Client: The target is a bacterial antibiotic biosynthesis monooxygenase.

Target sequence: MIARIWRGTVREADKDIYYEYLQKTGLKEYADTPGNRGVHTLRRIADGKCEFLLLTLWDSWEAIKAFAGPDYEKAVYYPEDDKYLVDRGPKVDHYEVLKS

Starting minibinder sequence: MSPIERELDELAREAYEANEDLIPLYRIWRSLANQMTDSFINKIIEALKKFLKEGDIKKVAKEIIEILERELGELIKKSYMFNKLKELYKKLQ

Structure prediction before any mutation:
């Protein structure tokens, strides 16, 4: 199992509207993508900003590539992400999930 | 992004704004940009311009599916969003 972690930061005032947007876009797509095993949506508020962290779980690299394309380390964005995101990396992190 | 890539991004956003069912067009472009030549991008741009002028969702879906299959072959076949686009075209029969 592989964890794919995306981080993005919005203005604190936008925290709820951006979460609603995620529910209609990325979170819905994860649930519909074959080989996705779940998503944990986290947020943290500090210094007038809200950082979102999407911890997504996947069966295989093939499932991740079907979702994100062959350049799978690039983040996947929806059209209105640019309205909200004030900080984001171009790359997402991937981790092997160990049983413990 | 290059000027032609920026034009594609803008047109794909406009198509999504006109009909949210066209989200696969935006997601496919964003996922496969590195596999697209300028000639390929221009074909997509022309199809999107026709859609934005005429509003024919079935026609644009068909044109884009044909372009993607011709240019990308097996690479596009397993794309989740390409399969969503084909499902949309089927529904519009």
């Amino acid at each position: 199992m592989i964890a794919r972690i995306w981080r993005g930061t919005v203005r604190e005032a936008d925290k709820d509207i951006y979460y609603e947007y995620l529910q209609k876009t990325g979170l819905k797509e994860y649930a519909d993508t074959p080989g996705n095993r779940g998503v944990h949506t986290l947020r943290r508020i500090a210094d007038g900003k809200c950082e979102f962290l999407l911890l997504t779980l996947w069966d295989s690299w093939e499932a991740i590539k079907a979702f994100a394309g062959p350049d799978y380390e690039k983040a996947v964005y929806y059209p209105e992400d640019d309205k909200y995101l004030v900080d984001r990396g171009p790359k997402v992190d991937h981790y092997e999930v160990l049983k413990s | 992004m290059s000027p032609i890539e920026r034009e594609l991004d803008e047109l794909a956003r406009e198509a999504y704004e006109a009909n949210e069912d066209l989200i696969p067009l935006y997601r496919i472009w964003r996922s496969l940009a590195n596999q697209m030549t300028d000639s390929f991008i221009n074909k997509i741009i022309e199809a999107l311009k026709k859609f934005l002028k005429e509003g024919d969702i079935k026609k644009v879906a068909k044109e884009i599916i044909e372009i993607l299959e011709r240019e990308l072959g097996e690479l596009i076949k397993k794309s989740y969003m390409f399969n969503k686009l084909k499902e949309l075209y089927k529904k519009l029969q």

Consultant: Every structure and binding effect we discuss is computed, not measured.

Client: What happens with valine in place of Lys78 and phenylalanine in place of Ser79, in a binder loop?

Consultant: The variant ranks worse than the start, our baseline. Both original residues only graze the target's Ala66. The variant has no reliable predicted placement on the target, so its contacts cannot explain why.

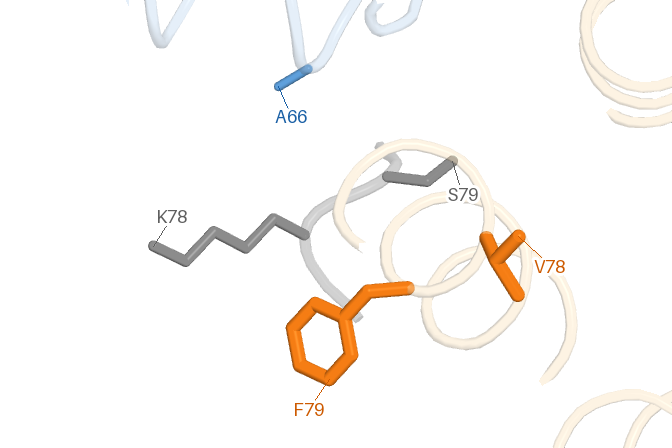
Valine and phenylalanine in place of Lys78 and Ser79, overlaid on the baseline pose near target Ala66, with old side chains gray, new ones orange and target residues blue. These views use one predicted model apiece and draw its polar contacts as dashes; the discussion ignores those that don't recur across predictions.

Client: And glutamine in place of Tyr16, with asparagine in place of Tyr80?

Consultant: That is expected to be a weaker binder. In helix 1, Tyr16 rests on target Pro79. In helix 5, Tyr80 lies against target Glu29, Asp32, Thr33 and Pro34. Smaller amides may cover these surfaces poorly, though their positions are uncertain.

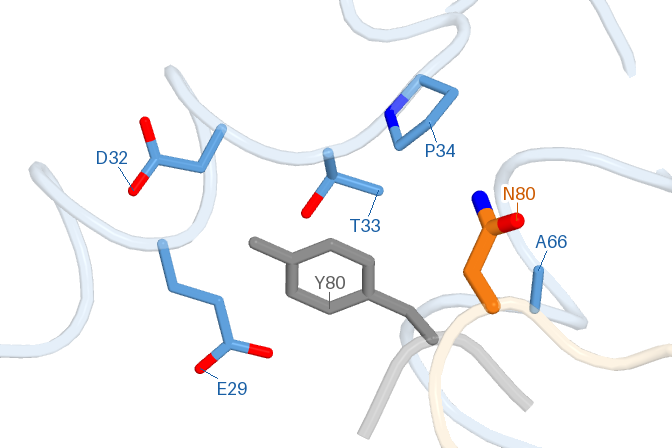
Asparagine in place of Tyr80, overlaid on the baseline pose beside target Glu29, Asp32 and Thr33.

Client: What about threonine in place of Arg27, again with asparagine in place of Tyr80?

Consultant: It underperforms in silico. From helix 2, Arg27 forms a salt bridge with target Glu29 and a hydrogen bond to the target's Phe67 backbone. No dependable pose emerges, but short, neutral threonine seems unlikely to do both jobs.

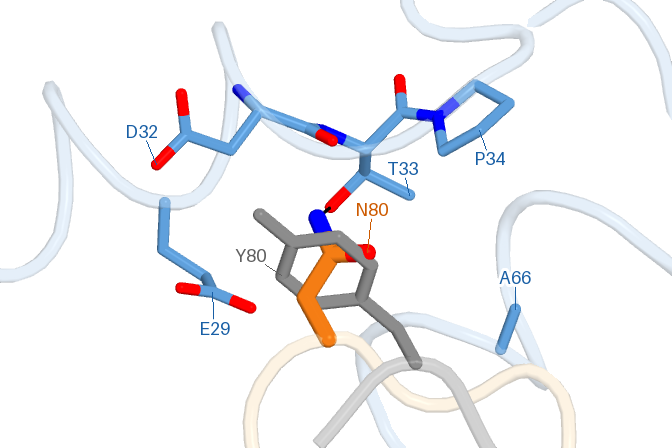
Asparagine in place of Tyr80, near target Glu29, Pro34 and Ala66.

Client: Tyrosine in place of Arg13 and leucine in place of Tyr16?

Consultant: Together they are predicted to be harmful. Arg13 pairs with target Asp82 and hydrogen-bonds to the target's Pro79 backbone. The new contacts are unclear, but the mutations remove both that positive charge and the ring resting on the proline.

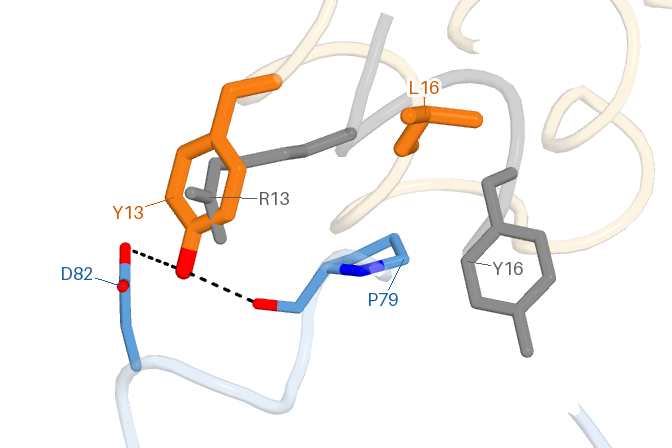
Tyrosine and leucine in place of Arg13 and Tyr16, near target Pro79 and Asp82.

Client: How about phenylalanine in place of Ile23 and tyrosine in place of Ser79?

Consultant: This ranks worse. Ile23, in helix 2, nestles against target Tyr78 and Pro79. A ring might crowd that spot, but without a trustworthy pose this is conjecture.

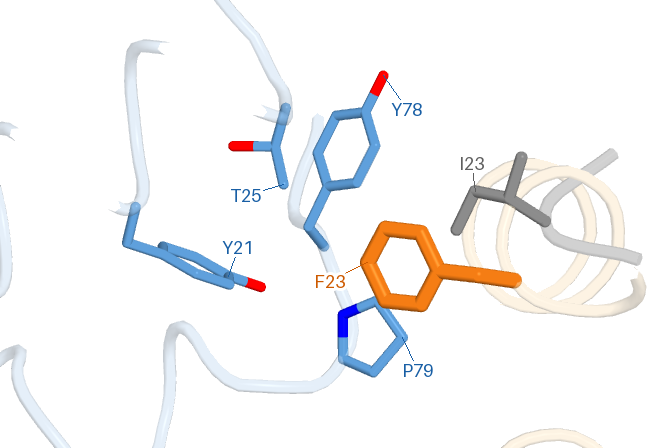
Phenylalanine in place of Ile23, overlaid on the baseline pose near target Tyr78 and Pro79.

Client: Phenylalanine in place of Tyr26, with asparagine in place of Ser31, both in helix 2?

Consultant: A weaker binder is expected. Tyr26 leans on target Tyr78 and Pro79, while Ser31 only skims the target from Phe67 to Pro70. The variant cannot be placed reliably, and neither mutation can be singled out.

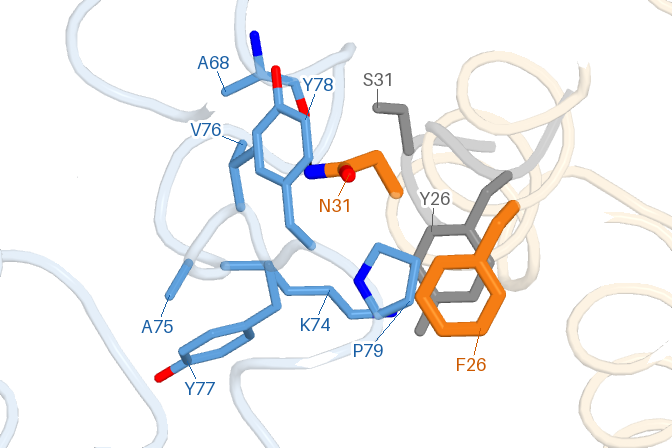
Phenylalanine and asparagine in place of Tyr26 and Ser31, near target Ala68, Tyr78 and Pro79.

Client: What of proline in place of Arg27 and glutamate in place of Tyr80?

Consultant: The pair is predicted to be harmful. With the pose uncertain, I can only infer that proline disturbs helix 2 as well as removing its salt bridge to target Glu29, and that glutamate is repelled by the same acidic patch.

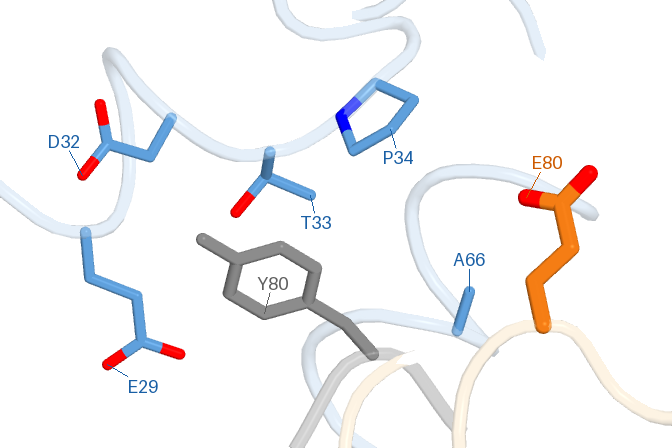
Glutamate in place of Tyr80, overlaid on the baseline pose beside target Glu29 and Asp32.

Client: Leucine in place of Arg27 and arginine in place of Asn34?

Consultant: That underperforms in silico, with no convincing pose. Leucine cannot reproduce the polar bonds of Arg27, and the hydrogen bond from Asn34, further along helix 2, to target Asp71 may also be lost.

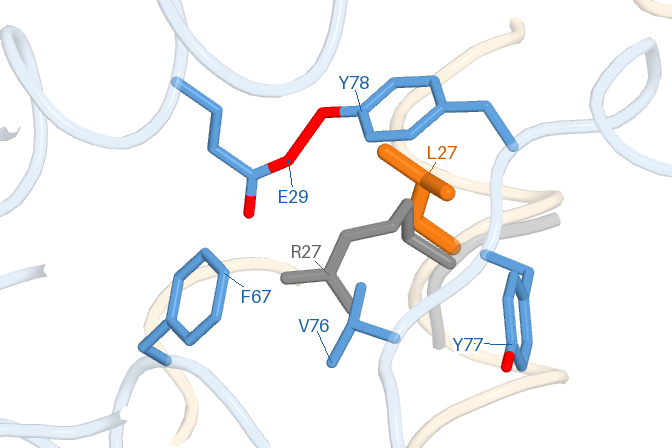
Leucine in place of Arg27, overlaid on the baseline pose near target Glu29 and Phe67.

Client: And lysine in place of Arg27, with glutamine in place of Tyr80?

Consultant: It ranks worse, and its contacts are unresolved. Lysine keeps the charge but lacks arginine's flat, branched hydrogen-bonding group. That may matter, although losing the Tyr80 ring could equally be responsible.

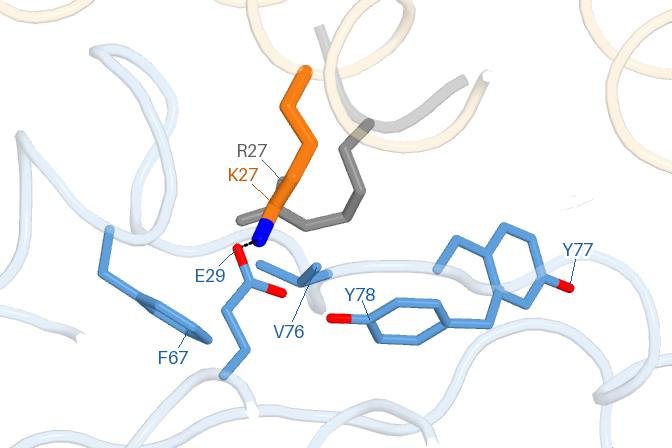
Lysine in place of Arg27, near target Glu29, Phe67 and Tyr78.

Client: What about asparagine in place of Ser31 and tyrosine in place of Leu32?

Consultant: This ranks far better and becomes the baseline. Where serine hardly reaches, Asn31 hydrogen-bonds to the target's Phe67 backbone and sits against its Ala68. Tyr32 keeps leucine's contact with target Pro70 and extends it to Gly69. Elsewhere, Asn34 settles against target Asp71, while Arg27 loses touch with target Tyr78. Helix 2 plausibly fits the target's backbone more closely, though the credit cannot be divided. Asn31 also appears in the unfavorable variant with Phe26, so its companion mutation seems to matter.

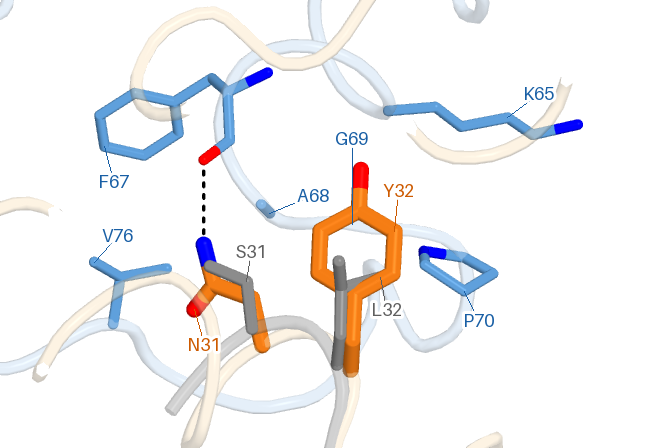
Asparagine and tyrosine in place of Ser31 and Leu32, near target Phe67 through Pro70.

Client: From there, leucine in place of Tyr26 and methionine in place of Gln35?

Consultant: The variant is expected to be a weaker binder. Leu26 keeps target Pro79 but loses its neighbor Tyr78, and Met35 only brushes target Pro70, where glutamine rests. Binder Glu20 also approaches the like-charged target Glu80. A new hydrogen bond from Tyr16 to that target residue apparently does not compensate.

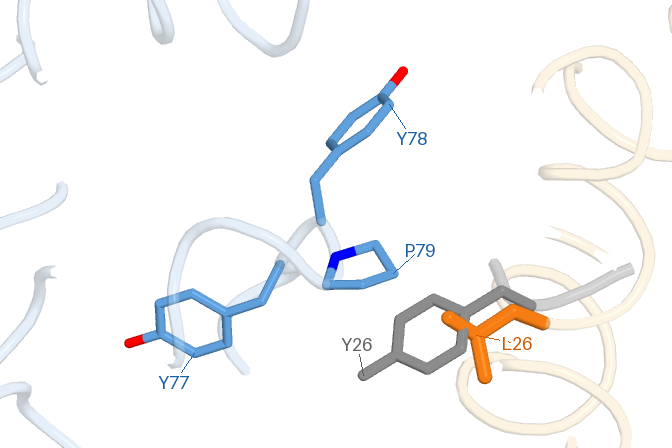
Leucine in place of Tyr26, near target Tyr77, Tyr78 and Pro79.

Client: Glutamine in place of Tyr32 and histidine in place of Tyr80?

Consultant: That ranks far worse. Gln32 scarcely reaches target Gly69 and Pro70. His80 retains the backbone hydrogen bond to target Ala66 but loses the target's Glu29 and Pro34. Thinner packing at both sites probably outweighs a new salt bridge between Lys84 and target Asp32.

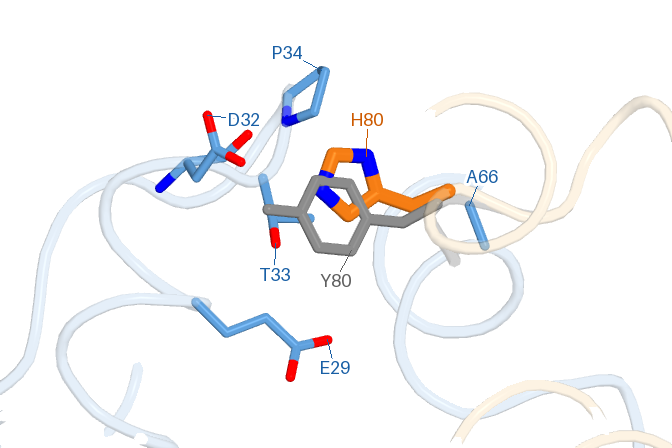
Histidine in place of Tyr80, near target Glu29, Asp32 and Pro34.

Client: How does phenylalanine in place of Tyr32 fare, with asparagine in place of Lys78?

Consultant: The pair is predicted to be harmless but no improvement, so the baseline stays. Phe32 still covers target Pro70, suggesting the ring matters more than the hydroxyl, and Asn31 takes over the contact with target Gly69. Lys78's salt bridge to target Glu62, present in this baseline, disappears without evident cost.

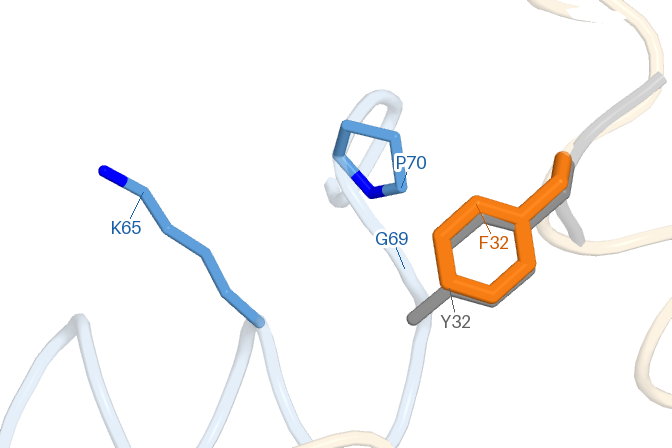
Phenylalanine in place of Tyr32, near target Gly69 and Pro70.

Client: Tyrosine in place of Glu17 in helix 1, and proline in place of Met81 in helix 5?

Consultant: This outperforms the baseline in silico, and both mutations carry forward. Glu17 has no lasting contact, whereas Tyr17 lies against target Glu80, joined by Tyr16. Trading an acid for a ring may add packing and ease repulsion. Pro81 gives up methionine's contact with target Glu29 and only grazes the target's Ala66 and Phe67, so its own contacts explain no gain.

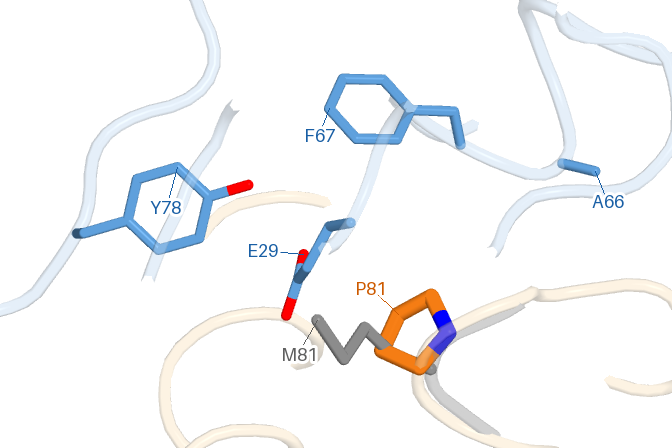
Proline in place of Met81, near target Glu29, Ala66 and Phe67.

Client: What about lysine in place of Ile23 and histidine in place of Lys84?

Consultant: A much weaker binder is expected. Lys23 largely abandons the packing against target Tyr78 and Pro79, and His84, in helix 5, loses the salt bridge to target Asp32. Arg13 and Asn31 also lose hydrogen bonds to the target's backbone. A charge probably suits the nonpolar contact at position 23 poorly.

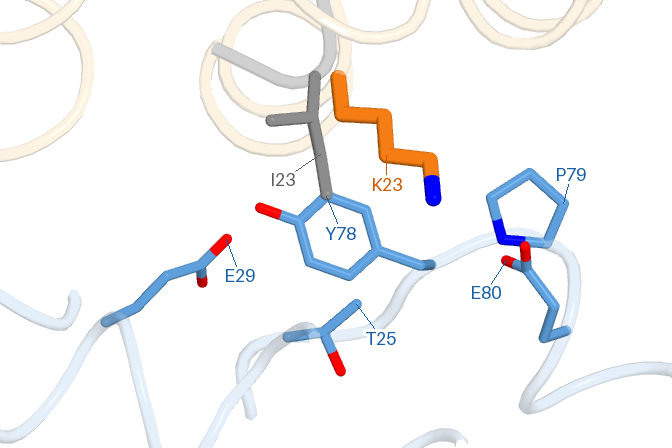
Lysine in place of Ile23, near target Tyr78 and Pro79.

Client: Tryptophan in place of Asn34, with asparagine in place of Lys78?

Consultant: It ranks worse. Trp34 touches target Asp71 but no longer hydrogen-bonds to it. Position 78 skims target Ala66 either way, so the missing bond is the likelier cause.

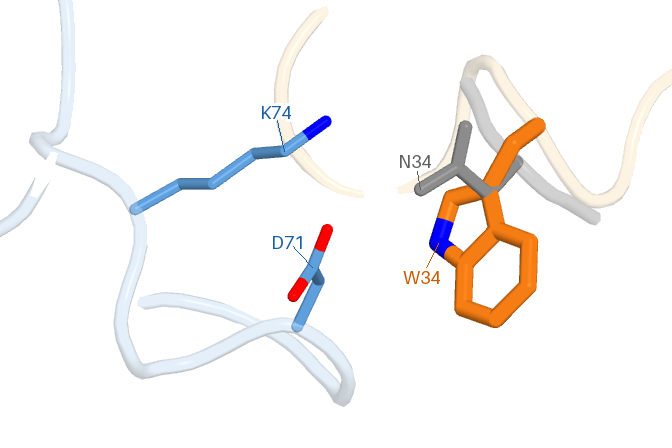
Tryptophan in place of Asn34, near target Asp71 and Lys74.

Client: And phenylalanine in place of Ile23, with histidine in place of Asn31?

Consultant: These are predicted to be very harmful. Phe23 keeps isoleucine's partners and adds target Glu29. His31 hydrogen-bonds to the target's backbone at Ala68 instead of Phe67, and swaps target Gly69 for Val76. Contacts alone do not explain so large a drop, though the bulkier rings may strain the fit.

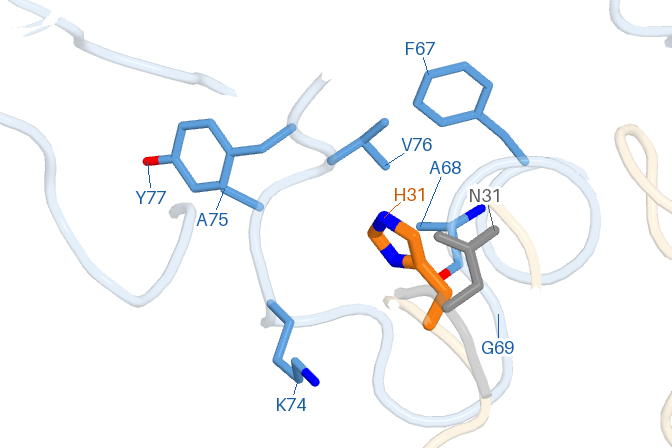
Histidine in place of Asn31, near target Phe67, Ala68 and Val76.

Client: Glutamine in place of Asn34, and isoleucine in place of the loop residue Leu75?

Consultant: The variant ranks about the same and is not kept. Gln34 preserves the hydrogen bond to target Asp71, so either amide seems to serve. Leu75 only brushes target Pro70 in this baseline, leaving isoleucine little to lose by drifting away.

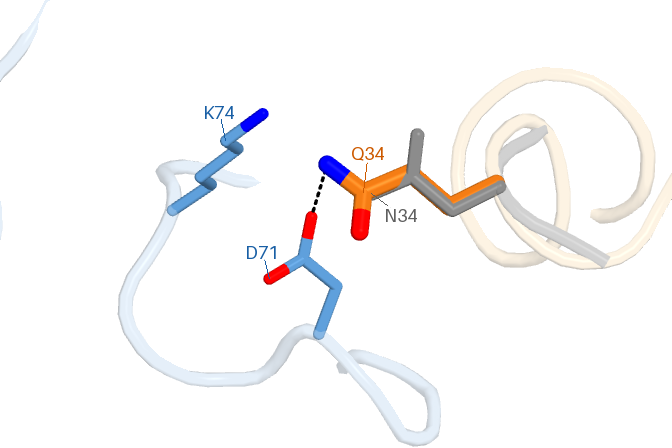
Glutamine in place of Asn34, near target Asp71 and Lys74.

Client: What about lysine in place of Arg13 and leucine in place of Ile23?

Consultant: That is expected to be a stronger binder, and it becomes the baseline. Lys13 keeps the salt bridge to target Asp82 and still touches target Pro79, though without arginine's hydrogen bond. Leu23 meets target Tyr78 and Pro79, as isoleucine does. The contacts do not explain the gain, but leucine's greater preference for helices might contribute.

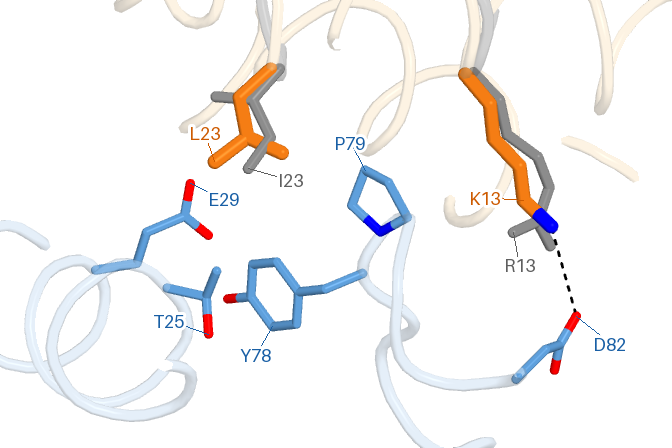
Lysine and leucine in place of Arg13 and Ile23, near target Tyr78, Pro79 and Asp82.

Client: Which design is best overall?

Consultant: This baseline, carrying Lys13, Tyr17, Leu23, Asn31, Tyr32 and Pro81. It ranks far better than the start, and its interface is predicted with confidence.

Its sequence: MSPIERELDELAKEAYYANEDLLPLYRIWRNYANQMTDSFINKIIEALKKFLKEGDIKKVAKEIIEILERELGELIKKSYPFNKLKELYKKLQ

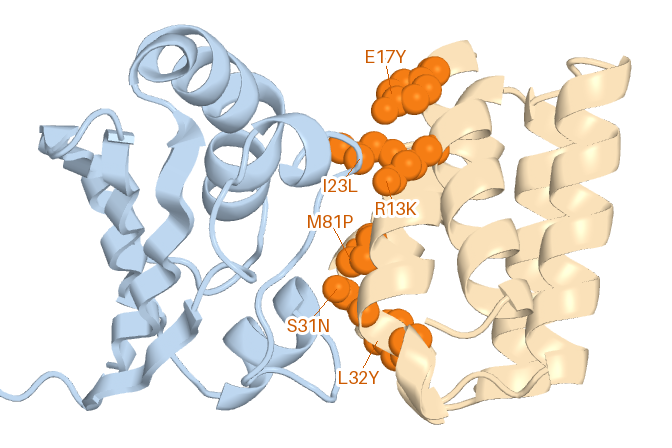
The whole final complex, with the target pale blue, the binder pale orange and side chains that differ from the start as orange spheres.

Client: So what does this target want from a binder?

Consultant: The predictions favor an interface centered on helix 2, although paired mutations make each preference an inference. Against the target's Tyr78 and Pro79, they favor an aliphatic residue at binder position 23 and tyrosine at 26. Arg27 bridges to target Glu29, and both it and Asn31 bond to the target's Phe67 backbone. Position 32 suits an aromatic ring over target Pro70, and 34 an amide facing target Asp71.

On the flanks, they favor positive charges at 13 and 84 for target Asp82 and Asp32, tyrosines at 16 and 17 along target Pro79 and Glu80, and Tyr80 across target Glu29, Asp32 and Thr33. They argue against replacing Arg27, Tyr26 or Tyr80, putting a charge or ring at 23, and exchanging the amides at 31 and 34 for bulky rings.